# Side-chain substitutions in a minibinder against HypA

A binder for this site on the hydrogenase maturation factor HypA, from Planctomycetaceae, has to satisfy several kinds of chemistry at once. The surface combines an exposed strand edge, nonpolar patches and acidic side chains, so a 64-residue chain must supply backbone hydrogen bonds and bury hydrocarbon without stranding charges. All structures and binding effects described here are computed, and none is measured.

Target sequence: MHERSLVQRLLQQVQQIVAEDGGGQVTEIRVQVGDLSGVEPLLFQAAFEEMVSDLFSSECQLALDIVPVMAVCHACGQQFEIVDFQFQCPACPTGAVQVIQGDEVKLISINVSSDNPVEGVAS

Starting binder: QRRIRVYANLISEEEREIIRFVIELAIENGLSPEGQKKLFEFAVEEFDFDPERIPERLIEYIRQ

This is the structural model for those sequences.
């Protein structure tokens, strides 16, 4: 399943990024899923919940944002949202259109809590 | 707490090119919105099988 392999890539990439940035406990991973990325958001979320505890705390949360498909018309230059696979310019029924947004899955940011020895004086 | 800003695509460039090819192929062949959705779903399923043959497989799918 495509979603499981993407989540595996995500978690491995997050692990590497956090290690290179000085470590810590991952608390949130923010991802943008394009409507035309081939990824089902609910399946991606389910795969994340199933797999996250292999590498991070089970309290680590995924923040998913859905990115709409945007296109530009080559005839009139207008940008517009594609809904329900309707790849047609609203002003130019025969105009060629090009997708400019919504075909990616992006890792946006990682929230990390740090164990600061000064803050952890309770030891 | 700290936030690491990344902005990295998780989909490979090859995968992204296939997505664009599906859209172009659907438009060129005048597929209905439902036909475009089915072609896209077929391409996603075929990606794990033989990604180098996806363009040929999509063309075969449309003809049938």
């Amino acid at each position: 399943m495509h979603e499981r392999s993407l989540v595996q890539r995500l978690l491995q990439q997050v692990q590497q990024i956090v290690a290179e940035d000085g470590g810590g406990q991952v608390t949130e991973i923010r991802v943008q899923v394009g409507d035309l990325s081939g990824v089902e958001p609910l399946l991606f979320q389910a795969a994340f919940e199933e797999m996250v505890s292999d590498l991070f705390s089970s309290e680590c949360q995924l923040a998913l944002d859905i990115v709409p498909v945007m296109a530009v018309c080559h005839a009139c230059g207008q940008q517009f949202e594609i809904v329900d696979f309707q790849f047609q310019c609203p002003a130019c029924p025969t105009g060629a259109v090009q997708v400019i947004q919504g075909d990616e899955v992006k890792l946006i940011s990682i929230n990390v809590s740090s164990d600061n020895p000064v803050e952890g004086v309770a030891s | 707490q700290r936030r690491i800003r990344v902005y990295a695509n998780l989909i490979s460039e090859e995968e992204r090119e296939i997505i664009r090819f599906v859209i172009e192929l659907a438009i060129e062949n005048g597929l209905s919105p439902e036909g475009q959705k089915k072609l896209f779903e077929f391409a996603v399923e075929e990606f794990d099988f033989d990604p180098e043959r996806i363009p040929e497989r999509l063309i075969e799918y449309i003809r049938q």

In the starting model, the binder's N-terminal strand and following loop run along target residues V105 to S113. Its first helix faces target R9, D103 and E104, and both helices meet the target loops bearing L36 and F85. This design is the first current lead, and each round modifies the lead then in place.

## Round 1: I18F/K38E

The predicted call for I18F/K38E is no difference. Binder position 18, in the first helix, and position 38, in the second, make no steady target contact before or after. An added ring and a reversed charge presumably pass unnoticed because neither has a partner across the interface. The current lead stays.

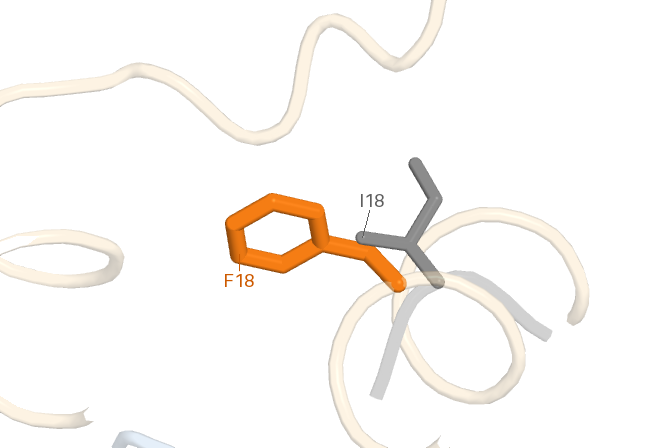
Binder substitution I18F, with no target residue near enough to draw; close-ups show the old side chain in gray, the new in orange and target residues in blue. Only one of the repeated predictions is pictured each time, with dashes for its possible hydrogen bonds; the text goes by what most predictions agree on, which may be fewer bonds.

## Round 2: I23E/F40L

According to the prediction, the I23E/F40L variant binds about as well as the current lead, which is kept. In the first helix, binder I23 rests against target L36, F87 and V99, whereas glutamate reaches only F87. In the second, leucine at 40 keeps target L36 and G38 but loses F85. The patch seems to tolerate thinner packing, although a new hydrogen bond from binder D48 to target S5 may compensate.

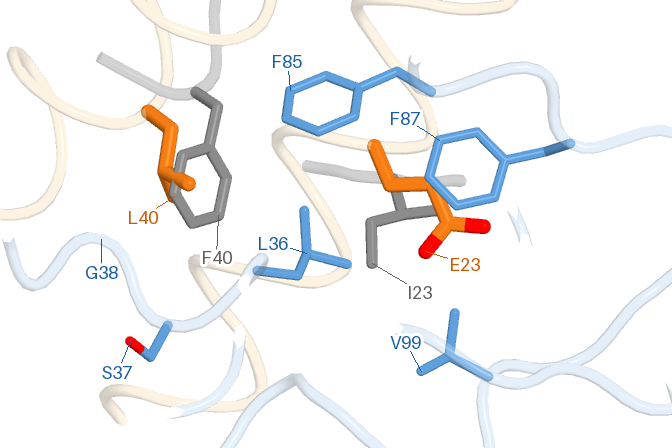
Binder I23E/F40L beside target L36, G38, F85, F87 and V99.

## Round 3: L10F/F40D

Due to L10F/F40D, the predicted interaction is undermined, and the pair is dropped. Phenylalanine at binder loop position 10 keeps the backbone hydrogen bonds to target R9 and V105 and extends its packing to target L6, V31, F44, K106 and L107. Aspartate at 40 loses all steady contact. Since leucine was tolerated there, a short, charged side chain facing a nonpolar patch is the likelier liability, though crowding at 10 is not excluded.

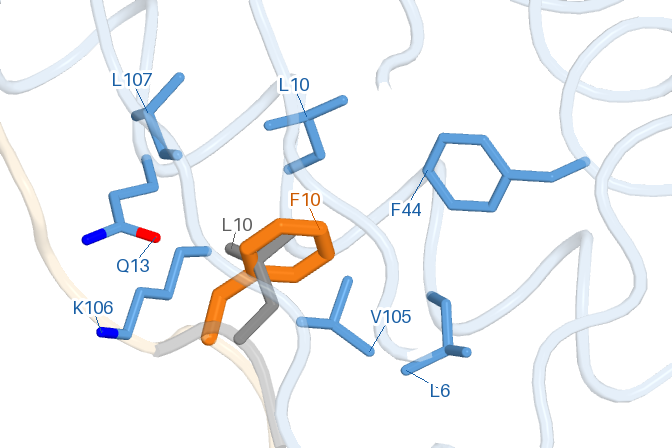
Binder L10F among target L6, L10, F44, V105 and L107.

## Round 4: I4L/K37R

For I4L/K37R, modelled binding persists essentially unchanged, and the current lead stands. Leucine at binder strand position 4 gives up target I17 but retains V18, D21, V112 and the backbone bond to I110. Arginine at 37, in the second helix, still lies against target F85 and adds a salt bridge to D84. Both substitutions preserve the chemical class, and the extra ion pair brings no evident net gain.

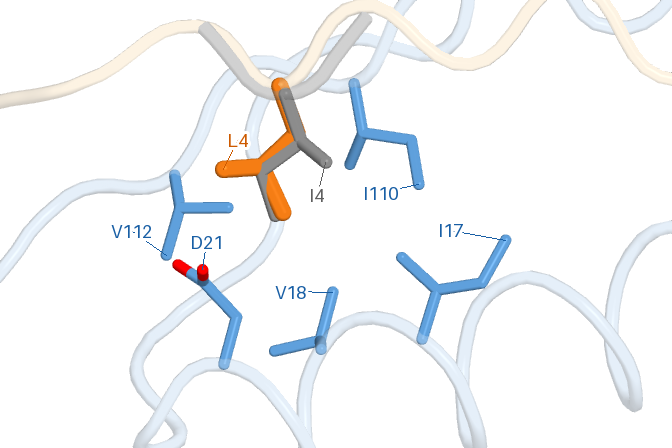
Binder I4L near target I17, V18, D21, I110 and V112.

## Round 5: N9G/I11A

With N9G/I11A in place, the binder is predicted to match the current lead and does not replace it. In the binder loop, N9 touches target E104 and hydrogen-bonds to the V105 backbone, while I11 contacts target S37, E104 and V105. Glycine and alanine only graze the surface, suggesting that the original side chains contribute little.

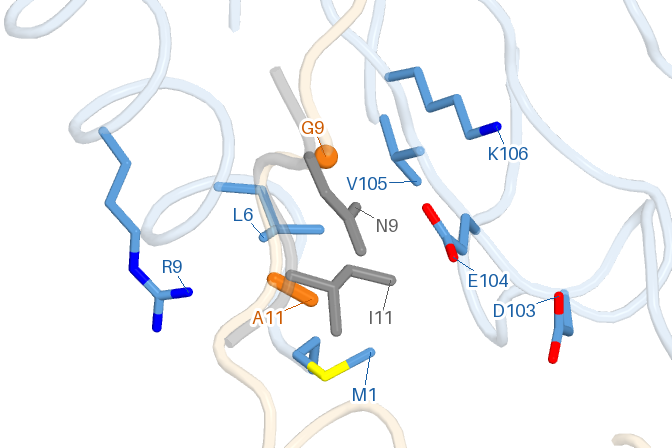
Binder N9G/I11A near target R9, E104, V105 and K106.

## Round 6: Q1S/R3Y

The computed call on Q1S/R3Y is no difference, so neither is retained. Serine at the binder's N-terminus largely withdraws from target S113. Tyrosine at strand position 3 still contacts target S109 and hydrogen-bonds to it, replacing arginine's bond to N111. One polar partner apparently serves in place of the other.

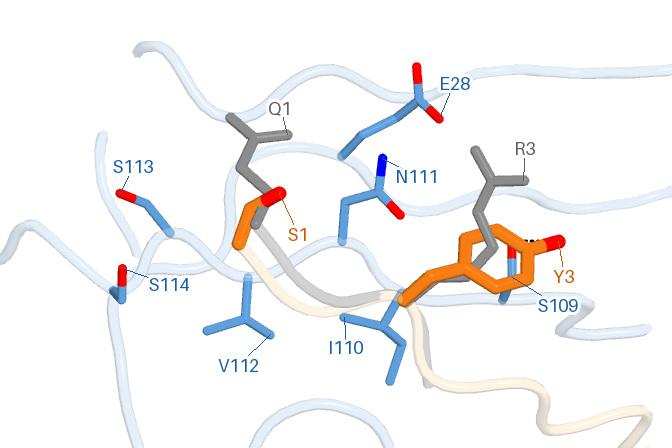
Binder Q1S/R3Y alongside target S109, N111, V112 and S113.

## Round 7: R2N/N9W

The R2N/N9W variant is predicted to bind less well than the current lead and is discarded. Binder R2 forms a salt bridge with target D21, hydrogen-bonds to the D21 and G23 backbone, and lies against V112. Asparagine keeps only the backbone pairing with V112. Tryptophan at 9 contacts target E104 and K106 in place of the bond to V105. Losing arginine's reach and charge plausibly explains the decline, but tryptophan's bulk may contribute.

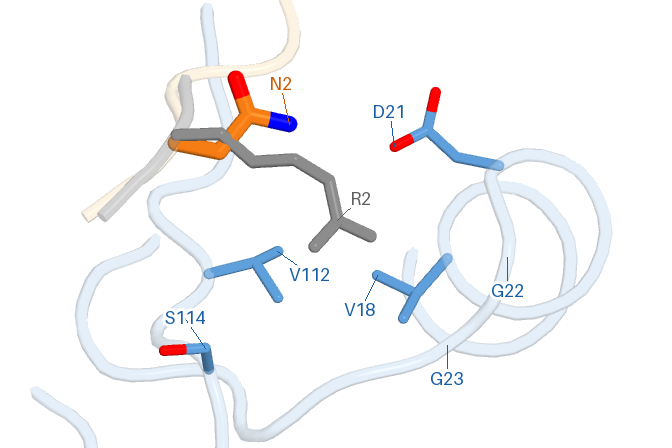
Binder R2N near target D21, G23 and V112.

## Round 8: N9D/I27V

Under N9D/I27V, the modelled interaction is undisturbed, leaving the current lead in place. Aspartate at binder position 9 loses the bond to target V105 and puts a like charge near E104, with no apparent net penalty. Valine at 27, in the first helix, is shorter than isoleucine but still reaches target F87.

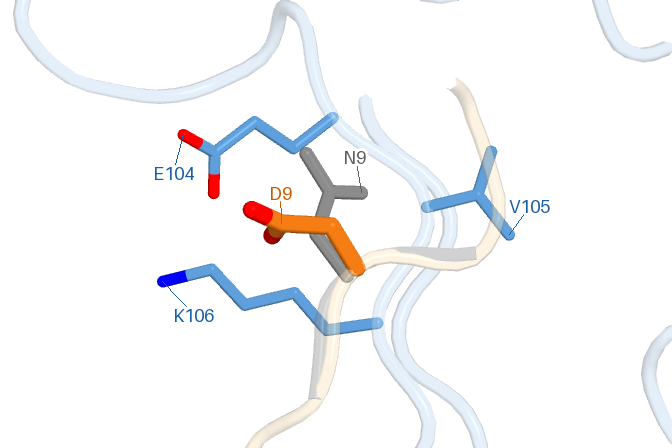
Binder N9D beside target E104, V105 and K106.

## Round 9: E15D/K37V

For E15D/K37V, predicted binding deteriorates relative to the current lead, and both are rejected. Binder E15, in the first helix, forms a salt bridge with target R9. Aspartate has the same charge but is one methylene shorter and makes no steady contact. Valine at 37 still touches target F85. The broken bridge is the clearer explanation, although valine also removes a positive charge and suits a helix poorly.

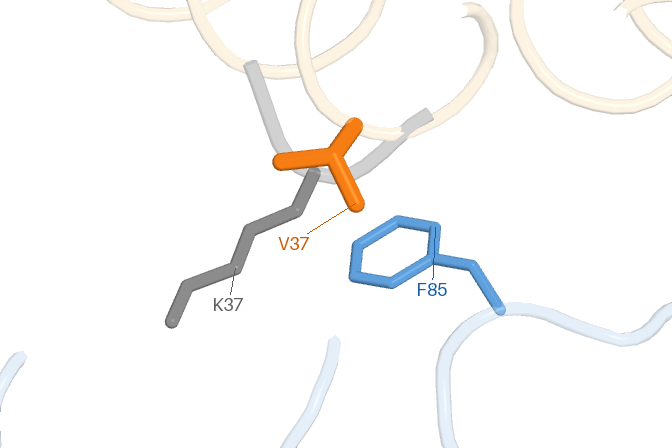
Binder K37V next to target F85.

## Round 10: L10V/D48Q

Carrying L10V/D48Q, the binder performs like the current lead in the model and is not adopted. Valine at 10 preserves both backbone bonds and the packing against target L10 and V105, adding L6 and K106. At binder loop position 48, aspartate only brushes target M1 and H2, while glutamine contacts both and bonds to the M1 backbone. A smaller aliphatic residue appears sufficient at 10.

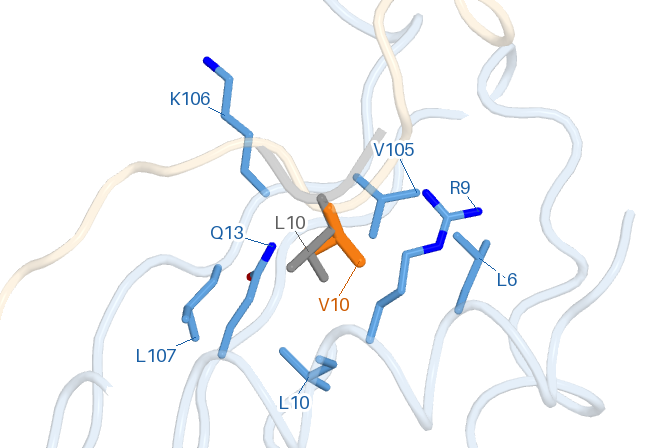
Binder L10V among target L6, R9, L10, V105 and K106.

## Round 11: Q1N/I23V

Q1N/I23V draws a predicted call of no difference, and the current lead remains. Asparagine at binder position 1 touches target S113 as glutamine does. Valine at 23 keeps target F87 and V99 but loses L36. As with glutamate, that loss has no evident cost.

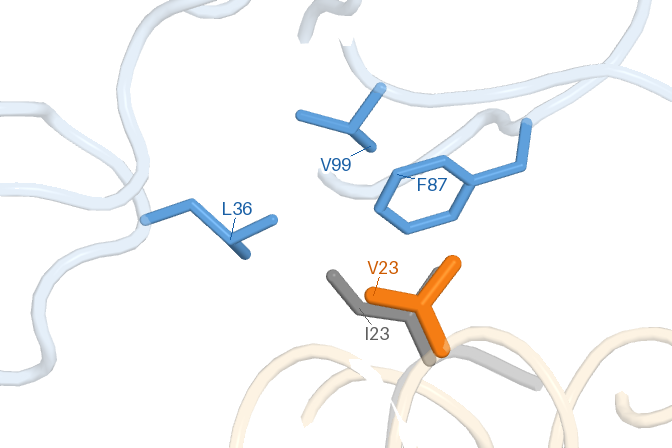
Binder I23V facing target L36, F87 and V99.

## Round 12: N9E/I19R

According to the prediction, the N9E/I19R variant binds better and becomes the current lead. Glutamate at binder position 9 leaves target E104 and V105 to lie against K106. Its extra length may let it approach that positive charge, whereas aspartate sat near E104. Arginine at 19, in the first helix, keeps isoleucine's contact with target S37 and adds a hydrogen bond to its backbone. Either substitution could supply the gain.

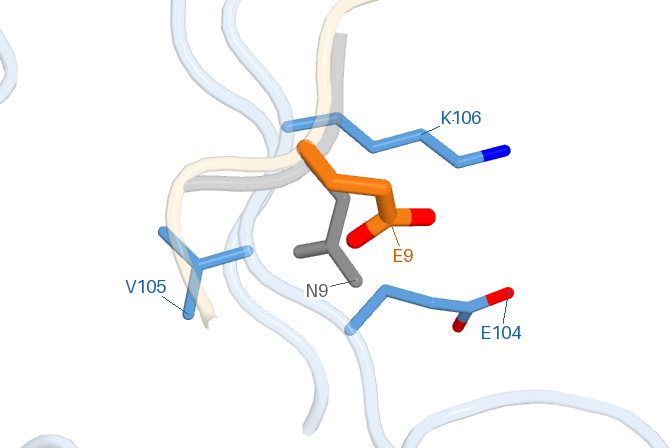
Binder N9E beside target E104, V105 and K106.

## Round 13: Q1N/V6P

Due to Q1N/V6P, the computed interaction is reinforced, and both are carried forward. Binder position 1 only skims the target with either residue. Proline at 6, just after the binder strand, keeps target I17 and L107 but loses I110 and, having no amide hydrogen, the backbone bond to I108. Binder E9 gains a backbone bond to target Q13. Q1N was neutral alongside I23V, which hints at a role for proline, but the contacts do not readily explain the gain.

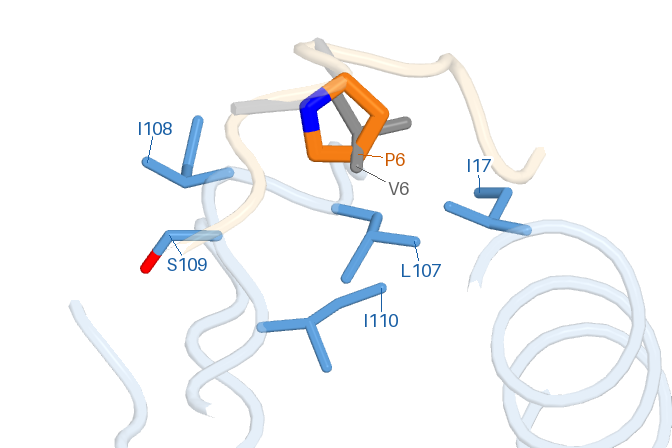
Binder V6P near target I17, L107, I108 and I110.

## Round 14: R3H/L10G

For R3H/L10G, predicted binding deteriorates sharply, and the current lead is kept. Histidine at binder position 3 preserves the contacts with target S109 and N111. Glycine at 10 loses the packing and both backbone bonds. Binder I11 takes over the bonds to target R9 and V105, while binder Y7 loses L107 and I108. This suggests that the loop slips out of register without a nonpolar anchor at 10, although the glycine is not tested alone.

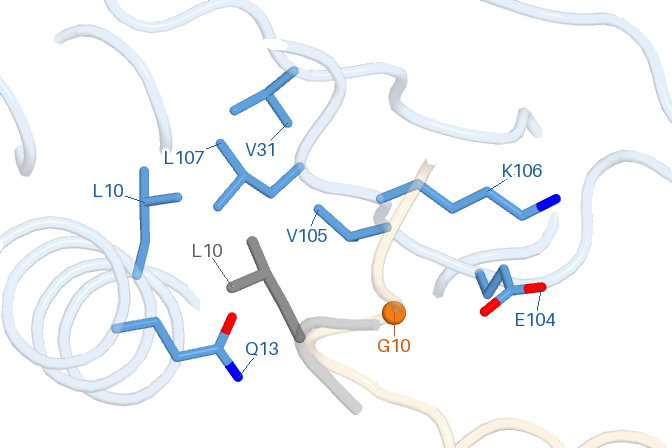
Binder L10G near target L10, Q13, V105 and L107.

## Round 15: Y7S/Q36I

With Y7S/Q36I in place, the binder is predicted to outperform the current lead and replaces it. Serine at binder loop position 7 sheds tyrosine's contact with target I108 but keeps the backbone bond to L107. In the second helix, Q36 by now only grazes target F85 and F87, whereas isoleucine packs against both. Hydrocarbon against two aromatic rings is a plausible source of the gain, though serine may share the credit.

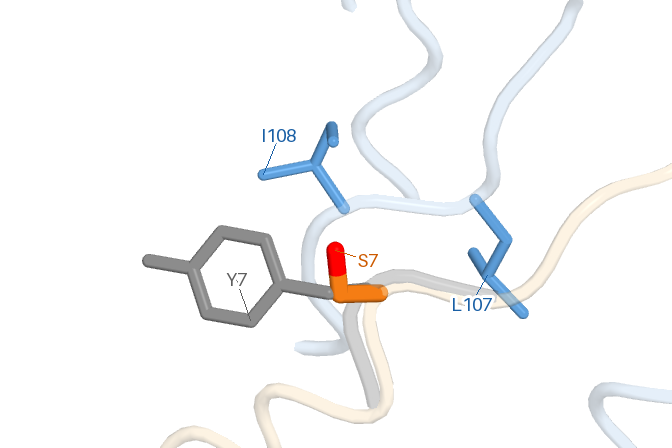
Binder Y7S beside target L107 and I108.

## Round 16: R3I/D48P

The modelled call for R3I/D48P is worse, and the pair is set aside. Isoleucine at binder position 3 cannot hydrogen-bond to target N111 and scarcely reaches S109. In the current lead, D48 touches target M1 and bonds to H2, but proline makes no steady contact. Both positions lose polar interactions, so either may be responsible.

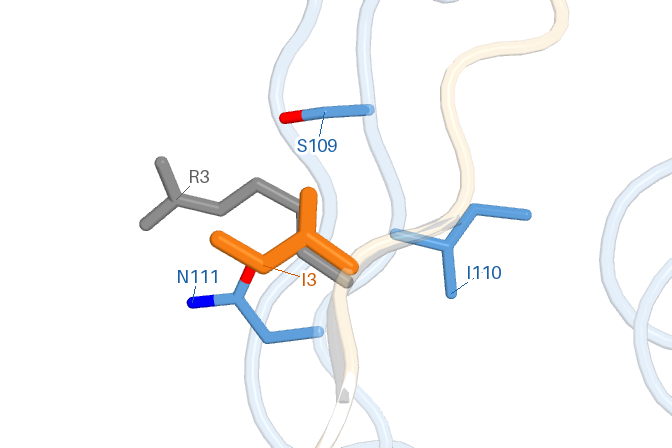
Binder R3I opposite target S109, I110 and N111.

## Round 17: P6I/K37R

The P6I/K37R variant is expected to bind no differently from the current lead, which stays. Isoleucine at binder position 6 adds packing and a backbone bond with target I108, while binder S7 loses its bond to L107. The exchange may roughly cancel. Arginine at 37 contacts target F85 just as lysine does.

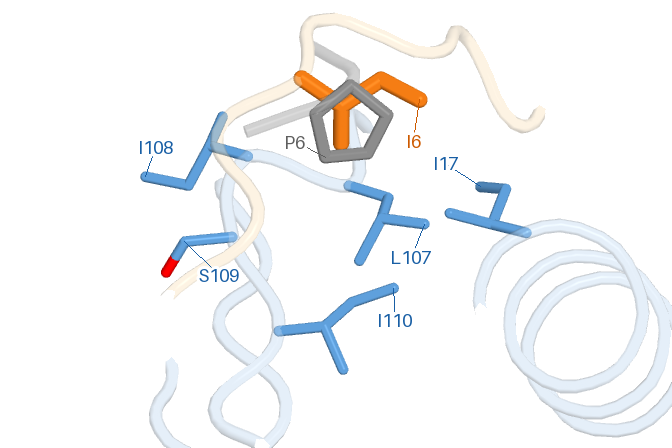
Binder P6I near target I17, L107 and I108.

## Round 18: P6I/I23V

Under P6I/I23V, the predicted interaction is undisturbed, and neither is kept. Isoleucine at binder position 6 again gains target I108 as binder S7 loses L107, and valine at 23 retains target L36 and F87. Proline therefore does not appear uniquely suited to position 6.

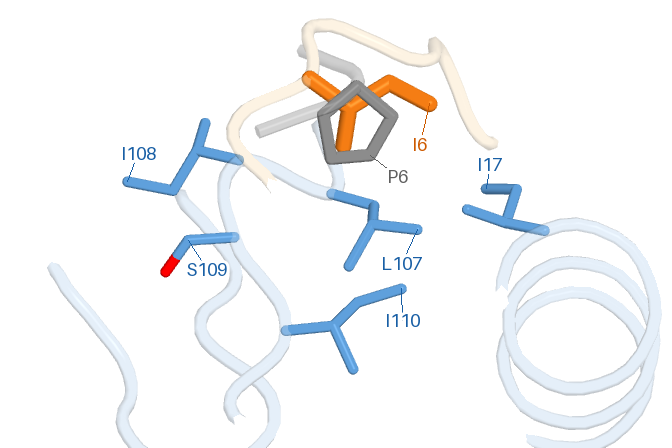
Binder P6I alongside target I17, L107, I108 and I110.

## The resulting design

The best design is the lead from round 15, carrying Q1N/V6P/Y7S/N9E/I19R/Q36I. It is predicted to bind far better than the starting binder, and its interface is modelled with confidence.

Final binder: NRRIRPSAELISEEEREIRRFVIELAIENGLSPEGIKKLFEFAVEEFDFDPERIPERLIEYIRQ

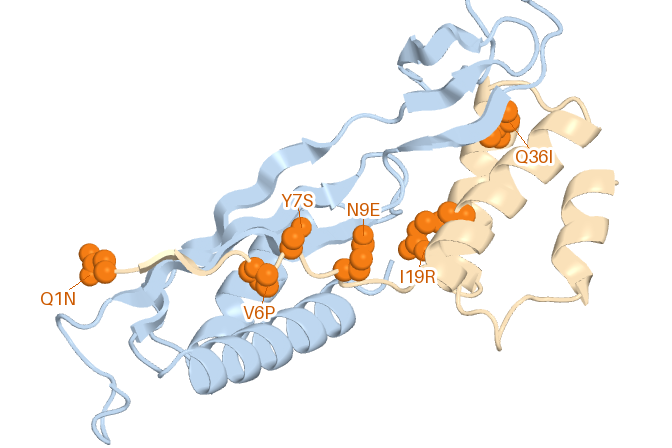
The final complex, with the target in pale blue, the binder in pale orange and side chains that differ from the start as orange spheres.

## What the predictions favor at this target

Because the substitutions come in pairs, individual preferences are inferences. The predictions favor backbone pairing from binder positions 2 to 10 along target V112 to V105, anchored by leucine or valine at 10 and an aliphatic residue at 4. Proline or isoleucine serves at 6, and a hydrogen-bonding side chain suits 3.

Around that strand, they favor long charged side chains: binder R2 at target D21, E15 at target R9, and E9 at target K106, with which it forms a salt bridge in the final model. Binder R19 reaches the target S37 backbone. Binder R16 and R20 pair with the acidic target D103/E104 patch, although neither is varied.

At target L36, F85 and F87, the models favor nonpolar packing from isoleucine at binder position 36 and phenylalanine or leucine at 40, while 23 and 27 tolerate trimming. They argue most strongly against glycine at 10, and also against aspartate at 40, shortening R2 or E15, and removing the polar groups at 3 and 48 together.